The target is 26S protease regulatory subunit 8 homolog B-like, from Gossypium.

Target sequence: MQSRFDILKIHSRRMNLMRGIDLKKIAEKMNGASGAELKAVCTESGMFALRERRVHVTQEDFEMAVAKVMKKESEKNMSLRKLWK

Starting minibinder sequence: SDDALIDILIGGQVEPDEPPEALREMAEIFLEYVEDFRADPAAKELGDRAFAIYEEIRDNRGLSHDEVRELMRAVLRLMVDAYGAVDAARAAQ

Co-folded model of the target and the binder:
């Protein structure tokens, strides 16, 4: 928990975040996430803001990014395990 | 401007003094967006162009940080245009 929150802070520190974003809540939604997945969530949230031509990243942007990253990694892990055999 | 937003996105994730590999890692995230655009008839041409630039980023290991950064800007510009094309197509329905 603490390290996920710290990693999110590191990767988001230069982003234009909307006031009041709760990165601790985001970290709680990413149980078991790797450092790469935590970095990816910050990039993906920026993509949602970019699509709408916004300079500020919102809590909703992060929540959508978490859903995308965690779903994609779950599907990737299942495919790799199938290829094992 | 779109260029300013793109620069903020890249600059927020990768510092100017990092090796080009940091930008290539970021580009892997864009690949999934590019593939989605290539699957959408409204955006396929833009997605194909973005994919060609992604391949240059992936395959040309001799590019400097600034060179990869410029290619990343081009990919993101095409992605912004692709979002516009998809939105326009859906608004016409």
């Amino acid at each position: 928990m603490q390290s996920r929150f710290d990693i999110l802070k590191i990767h988001s520190r230069r982003m234009n975040l909307m006031r009041g974003i709760d990165l601790k809540k985001i970290a709680e939604k990413m149980n078991g996430a790797s450092g790469a997945e935590l970095k990816a969530v910050c990039t993906e949230s920026g993509m949602f803001a970019l699509r709408e031509r916004r300079v500020h990243v919102t809590q909703e942007d992060f929540e959508m990014a978490v859903a995308k990253v965690m779903k994609k990694e779950s599907e990737k892990n299942m495919s790799l395990r199938k290829l094992w055999k | 401007s779109d260029d300013a937003l793109i620069d903020i996105l890249i600059g927020g994730q990768v510092e100017p003094d990092e090796p080009p590999e940091a930008l290539r890692e970021m580009a892997e995230i864009f690949l999934e967006y590019v593939e989605d655009f290539r699957a959408d008839p409204a955006a396929k041409e833009l997605g194909d162009r973005a994919f060609a630039i992604y391949e240059e980023i992936r395959d040309n290991r001799g590019l400097s940080h600034d060179e990869v950064r410029e290619l990343m800007r081009a990919v993101l510009r095409l992605m912004v245009d692709a979002y516009g094309a998809v939105d326009a197509a859906r608004a016409a329905q």

Every structure and outcome here is computed, and none has been confirmed by experiment.

Is it true that D2Y, in the binder's first helix, leaves predicted binding unaffected? Yes, essentially. Asp2 forms a salt bridge with target Arg53, and tyrosine replaces it with a hydrogen bond while still resting against the arginine. Elsewhere, binder Glu15 stops packing against target Arg14, and binder Asp87 loses its salt bridge to target Arg51. The starting design remains the parent, the one to beat.

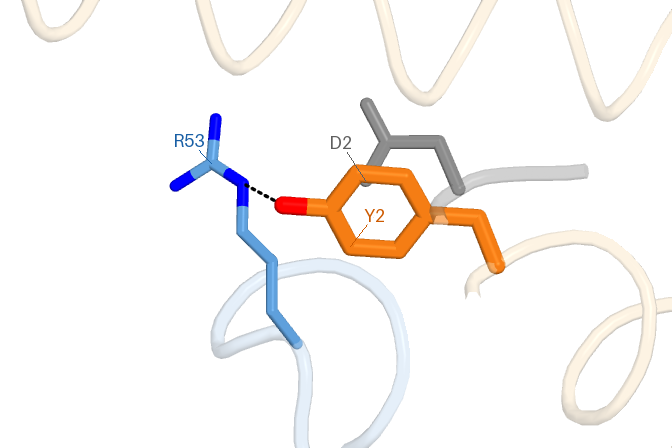
D2Y beside target Arg53, with the old side chain gray, the new one orange and the target blue. Here and below, any dashes link polar atoms that lie close in one sampled model; the discussion ignores those that don't recur across predictions.

Is it correct to say that the L9M variant outperforms the parent? No, its predicted binding is on par. Leu9, in the binder's first helix, lies against target Gly46, and the longer methionine also reaches Thr43 and Met47. Binder Gln13, meanwhile, loses its hydrogen bond to the backbone of target His11.

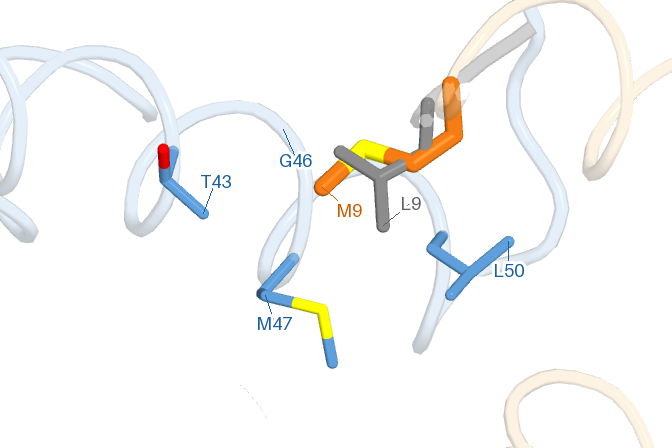
L9M with target Thr43, Gly46, Met47 and Leu50.

Will L9I let the binder engage the target more strongly? No, about as strongly, by the prediction. Isoleucine keeps target Gly46 and adds Leu50, while binder Glu15 no longer leans on target Arg14. Glycine's lack of a side chain may leave room for several hydrophobic shapes. Leu9 stays.

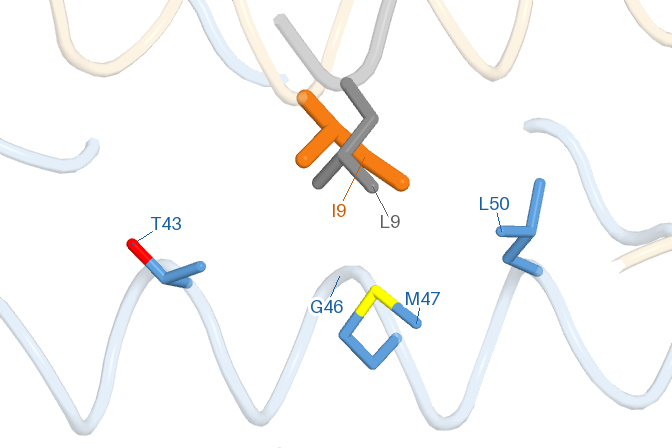
L9I with target Thr43, Gly46, Met47 and Leu50.

Does L5F, also in the first helix, leave predicted binding where it is? Yes, more or less. Binder Leu5 touches target Leu50, Arg53, Arg54 and Val55, and phenylalanine keeps all but Arg54. This patch seems to accept either nonpolar side chain, and the parent keeps leucine.

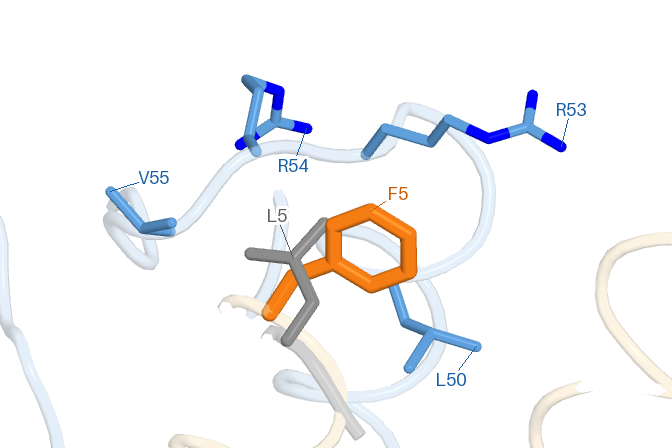
L5F among target Leu50, Arg53, Arg54 and Val55.

Can we say that the Q13S variant outperforms the parent? No, the two are predicted to bind alike. Gln13, in the binder's first helix, rests on target Cys42 and Thr43 and hydrogen bonds to Thr43 and the His11 backbone. Serine retains only the bond to Thr43, and binder Asp87 loses its bridge to target Arg51. Glutamine stays, though its extra reach apparently adds little.

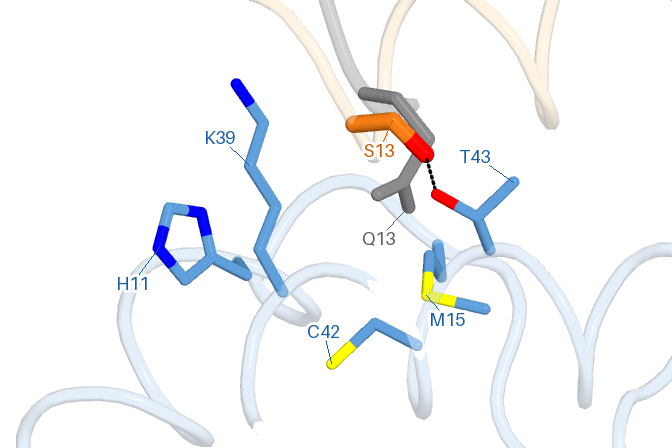
Q13S with target His11, Cys42 and Thr43.

Will E32D, in the second helix, make the binder engage more strongly? Yes, predicted binding improves. Binder Glu32 pairs with target Lys72 but also sits near the negative charge of target Glu44. Aspartate, one carbon shorter, keeps the salt bridge without that close approach, which plausibly eases repulsion. Although binder Gln13 loses its bond to target His11, this variant becomes the parent.

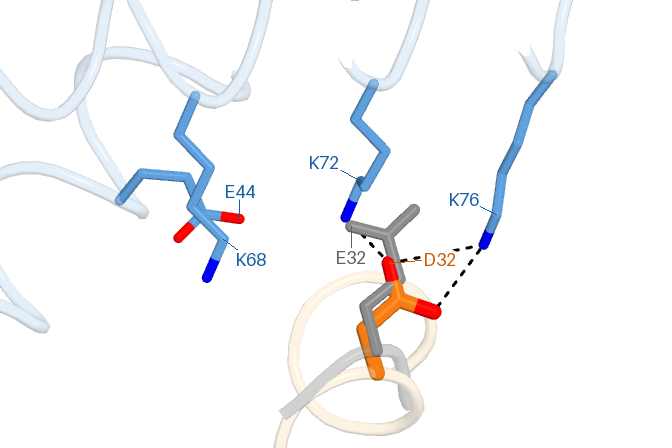
E32D with target Glu44, Lys68, Lys72 and Lys76.

Is it true that Y83D, in the fourth helix, leaves binding unaffected? No, binding is predicted to rise. Binder Tyr83 lies against target Arg51, whereas aspartate forms a salt bridge with it, and binder Tyr33 now touches that arginine too. Either new contact could contribute. The mutation joins E32D in the parent.

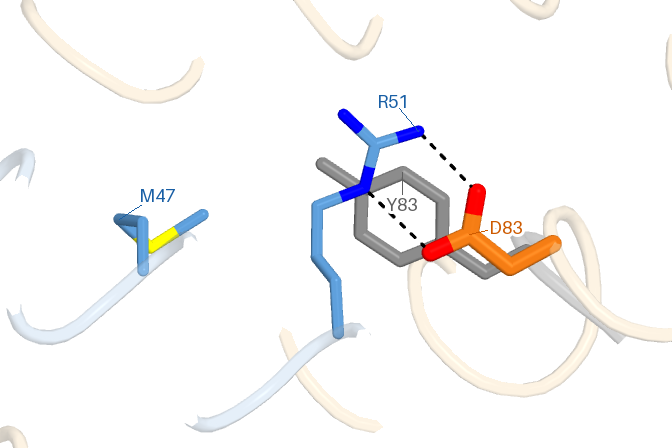
Y83D with target Met47 and Arg51.

Is it correct that D2Y, made on this new parent, outperforms it? No, it is predicted to do far worse. Binder Asp2 bridges to target Arg53, but with tyrosine the binder cannot be placed reliably on the target. The same mutation is neutral in the starting design, so its effect appears to depend on the rest of the sequence.

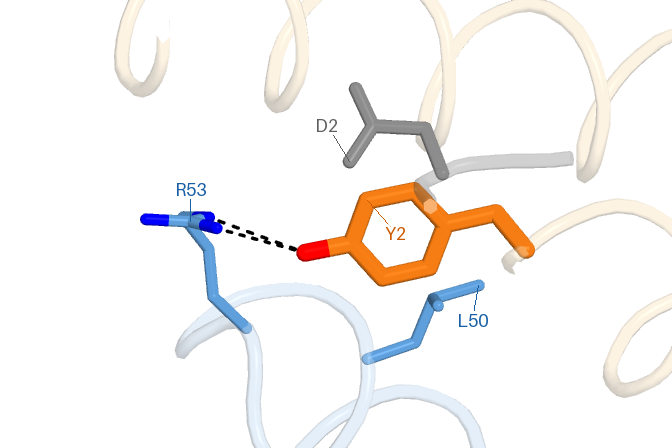
D2Y with target Leu50 and Arg53.

Will D83N strengthen the binder's hold? No, the modelled hold is much weaker. Asparagine resembles aspartate in size but has no charge, and the salt bridge to target Arg51 dwindles to a glancing contact. That loss may contribute to the drop, which comes despite a new contact between binder Leu5 and target Leu50.

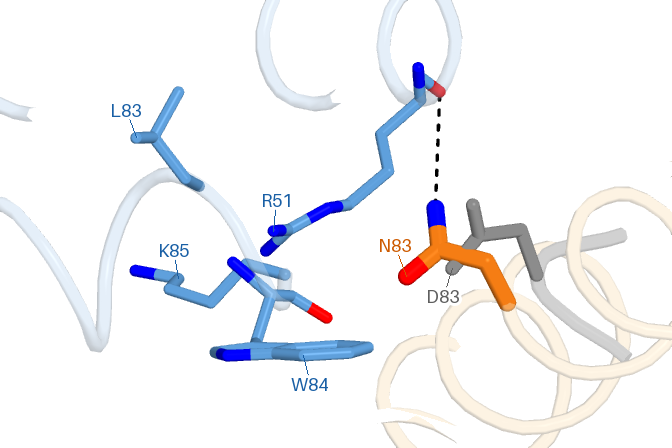
D83N with target Arg51, Leu83, Trp84 and Lys85.

Would I6M, in the first helix, leave binding unchanged? No, predicted binding drops sharply. In the parent, binder Ile6 sits against target Leu50, while the methionine variant has no dependable bound arrangement. Both side chains are hydrophobic, so that property alone seems insufficient here.

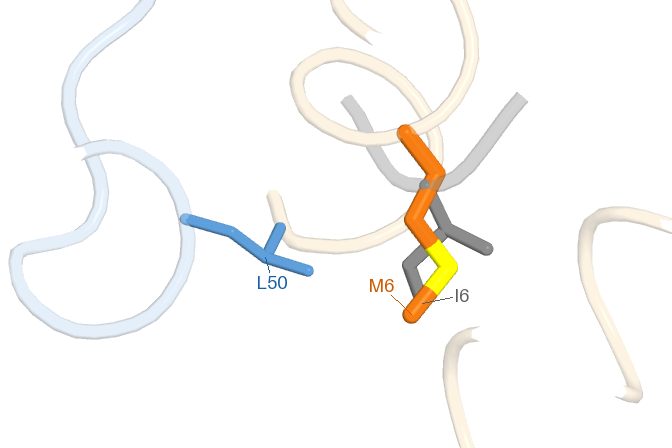
I6M beside target Leu50.

Does the I6T variant outperform the parent? No, it falls far behind in predicted binding, and its placement is again uncertain. Threonine branches near the backbone as isoleucine does, but is smaller and polar. Taken with methionine, this suggests that the contact with target Leu50 needs both isoleucine's shape and its nonpolar character.

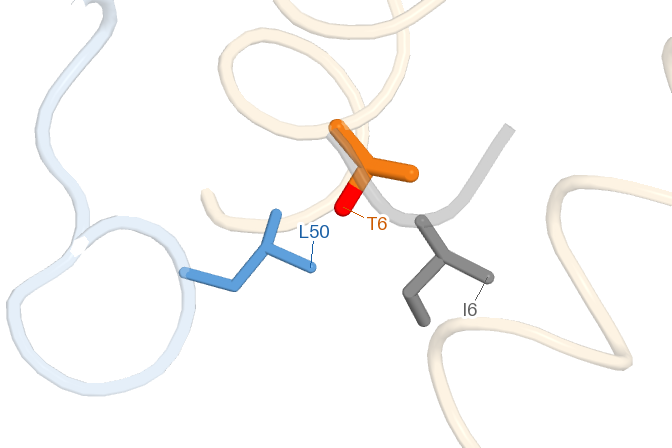
I6T beside target Leu50.

Will I29V, in the second helix, let the binder engage more strongly? No, it is expected to bind about as strongly. Binder Ile29 covers target Ala40, Thr43 and Glu44, and the smaller valine gives up only Ala40. That contact looks dispensable, but with nothing gained, isoleucine stays.

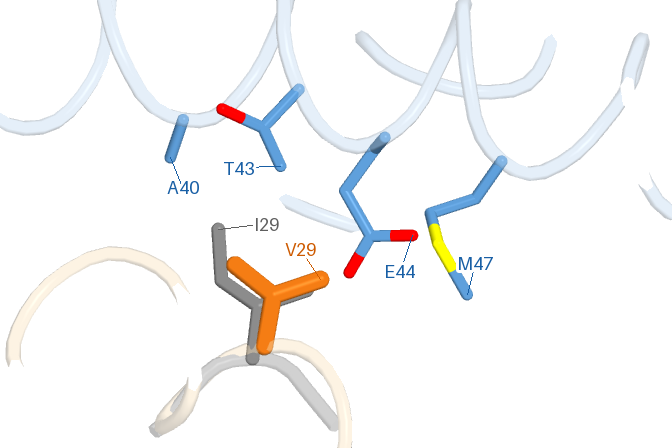
I29V with target Ala40, Thr43, Glu44 and Met47.

Is it true that V14Y, in the loop after the first helix, makes no difference to binding? No, predicted binding falls steeply. Binder Val14 has no consistent contact with the target, yet tyrosine leaves the complex without a trustworthy model. The contacts do not explain this result.

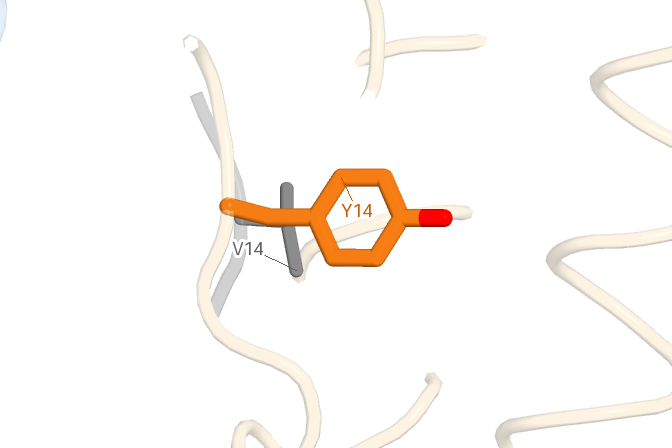
V14Y, with the variant laid onto the parent's pose.

Is it fair to say that the Y33M variant outperforms the parent? No, it underperforms by a wide predicted margin. From the binder's second helix, Tyr33 hydrogen bonds to target Glu44 and Lys68 and presses against Glu44, Met47 and Arg51. Methionine, lacking both ring and hydroxyl, keeps only Met47, which probably explains much of the loss. Elsewhere, binder Leu5 and Phe30 pick up target Leu50 and Thr43 respectively, while binder Glu15 loses its bridge to target Arg13 and binder Leu76 leaves target Met47.

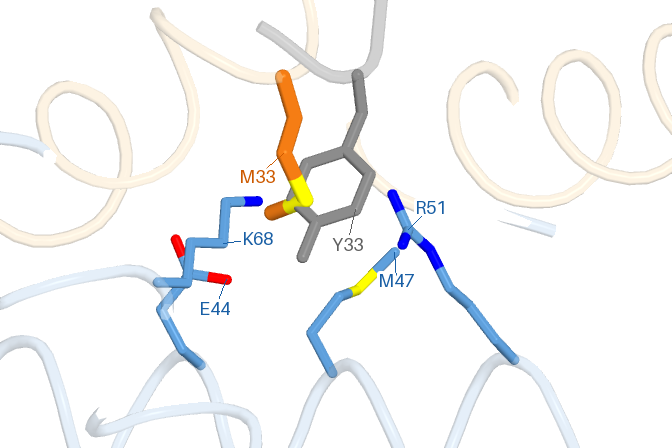
Y33M with target Glu44, Met47, Arg51 and Lys68.

Will V14Q help the binder engage more strongly? No, far less strongly in the prediction. Glutamine, like tyrosine, leaves the binder's position unresolved. Since Val14 has no steady target contact to lose, one possibility is that this compact residue helps shape the binder's own loop.

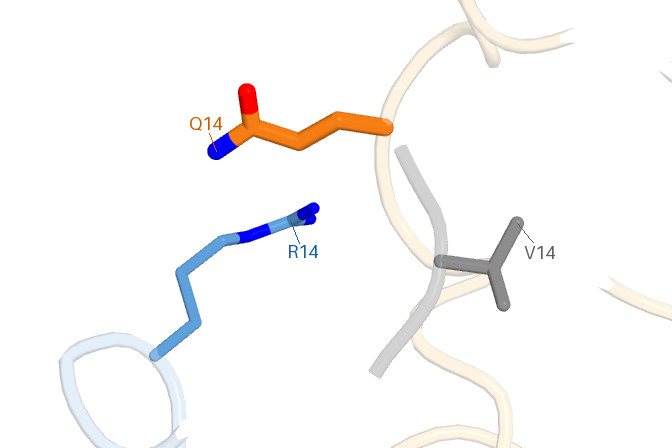
V14Q laid onto the parent's pose, near target Arg14.

Would D83E leave binding unaffected? No, computed binding drops a long way. Glutamate still forms the salt bridge to target Arg51, and binder Leu5 gains target Leu50, so the contacts offer no explanation. The longer, more flexible side chain may fit less well; a negative charge is apparently not enough.

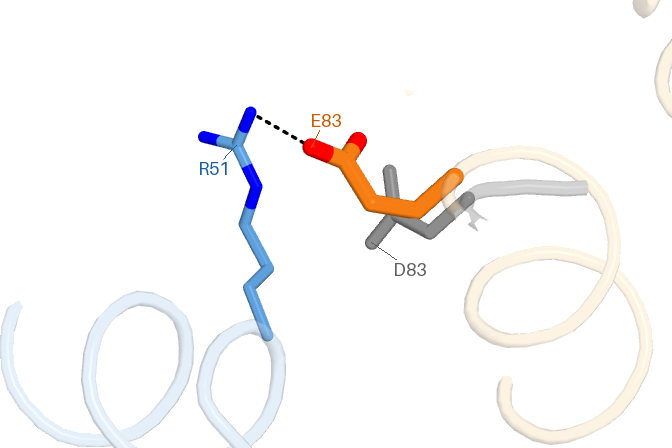
D83E beside target Arg51.

Is it correct to say that the D83W variant outperforms the parent? Yes, and the predicted gain is large. Tryptophan gives up the salt bridge and lies against both target Leu50 and Arg51, while binder Tyr33 withdraws from Arg51. Its broad ring may cover the leucine and arginine together, where the original tyrosine reaches only the arginine. Trp83 is carried forward.

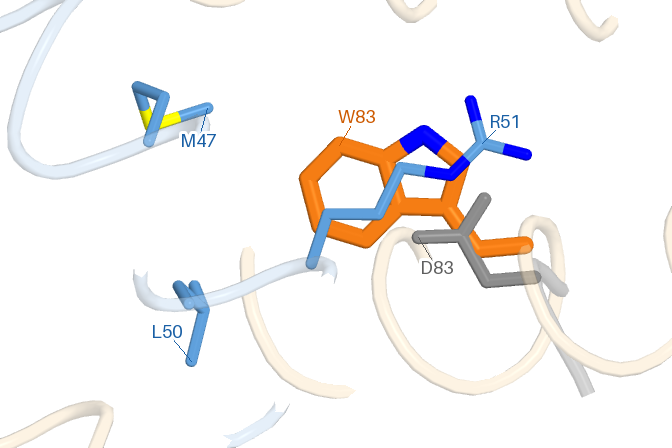
D83W with target Met47, Leu50 and Arg51.

Will V80Q, in the fourth helix, let the binder engage more strongly? No, it is predicted to bind much more weakly. Binder Val80 rests on target Leu50, and glutamine keeps that contact while adding a hydrogen bond to the leucine's backbone. Binder Gln13 regains its bond to target His11 and binder Met79 touches target Met47, but binder Glu25 loses its salt bridge to target Lys39. That loss, or the cost of putting a polar amide on a hydrophobic patch, may outweigh the gains. Valine stays.

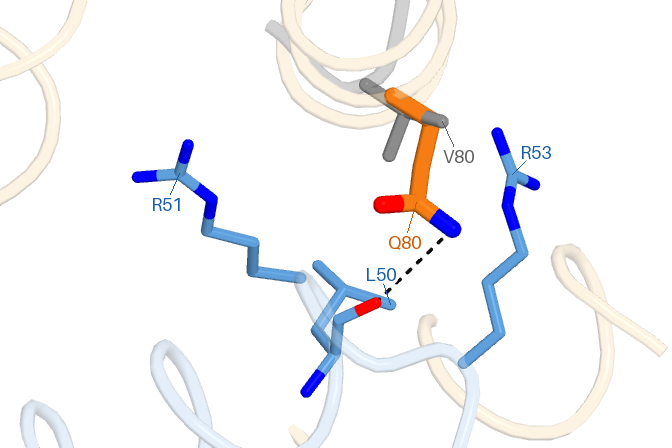
V80Q with target Leu50, Arg51 and Arg53.

The best design of the series carries E32D and Y83W relative to the start, and is predicted to bind far better, with a confidently modelled interface.

Final sequence: SDDALIDILIGGQVEPDEPPEALREMAEIFLDYVEDFRADPAAKELGDRAFAIYEEIRDNRGLSHDEVRELMRAVLRLMVDAWGAVDAARAAQ

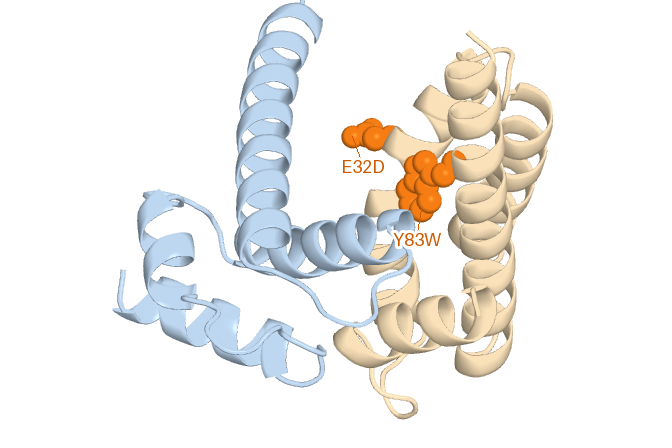
The final complex, with the target pale blue, the binder pale orange, and binder Asp32 and Trp83 as orange spheres.

What, then, does this target want from a binder? The predictions favor hydrophobic cover around target Leu50, supplied by binder Ile6, Val80 and Trp83. At position 83, tryptophan does best and aspartate improves on tyrosine, while asparagine and glutamate fall far short of aspartate. Around target Glu44, they favor binder Tyr33, whose ring packs while its hydroxyl hydrogen bonds, and a short acid at binder position 32 that reaches target Lys72 without crowding Glu44.

Binder positions 5, 9 and 29 tolerate the hydrophobic alternatives tried, and position 13 accepts serine. The predictions argue against methionine or threonine at 6, methionine at 33, glutamine at 80, and the larger replacements tried for Val14, even though it makes no steady target contact. They also favor keeping binder Asp2 opposite target Arg53, since tyrosine there is harmless in one parent and very costly in another.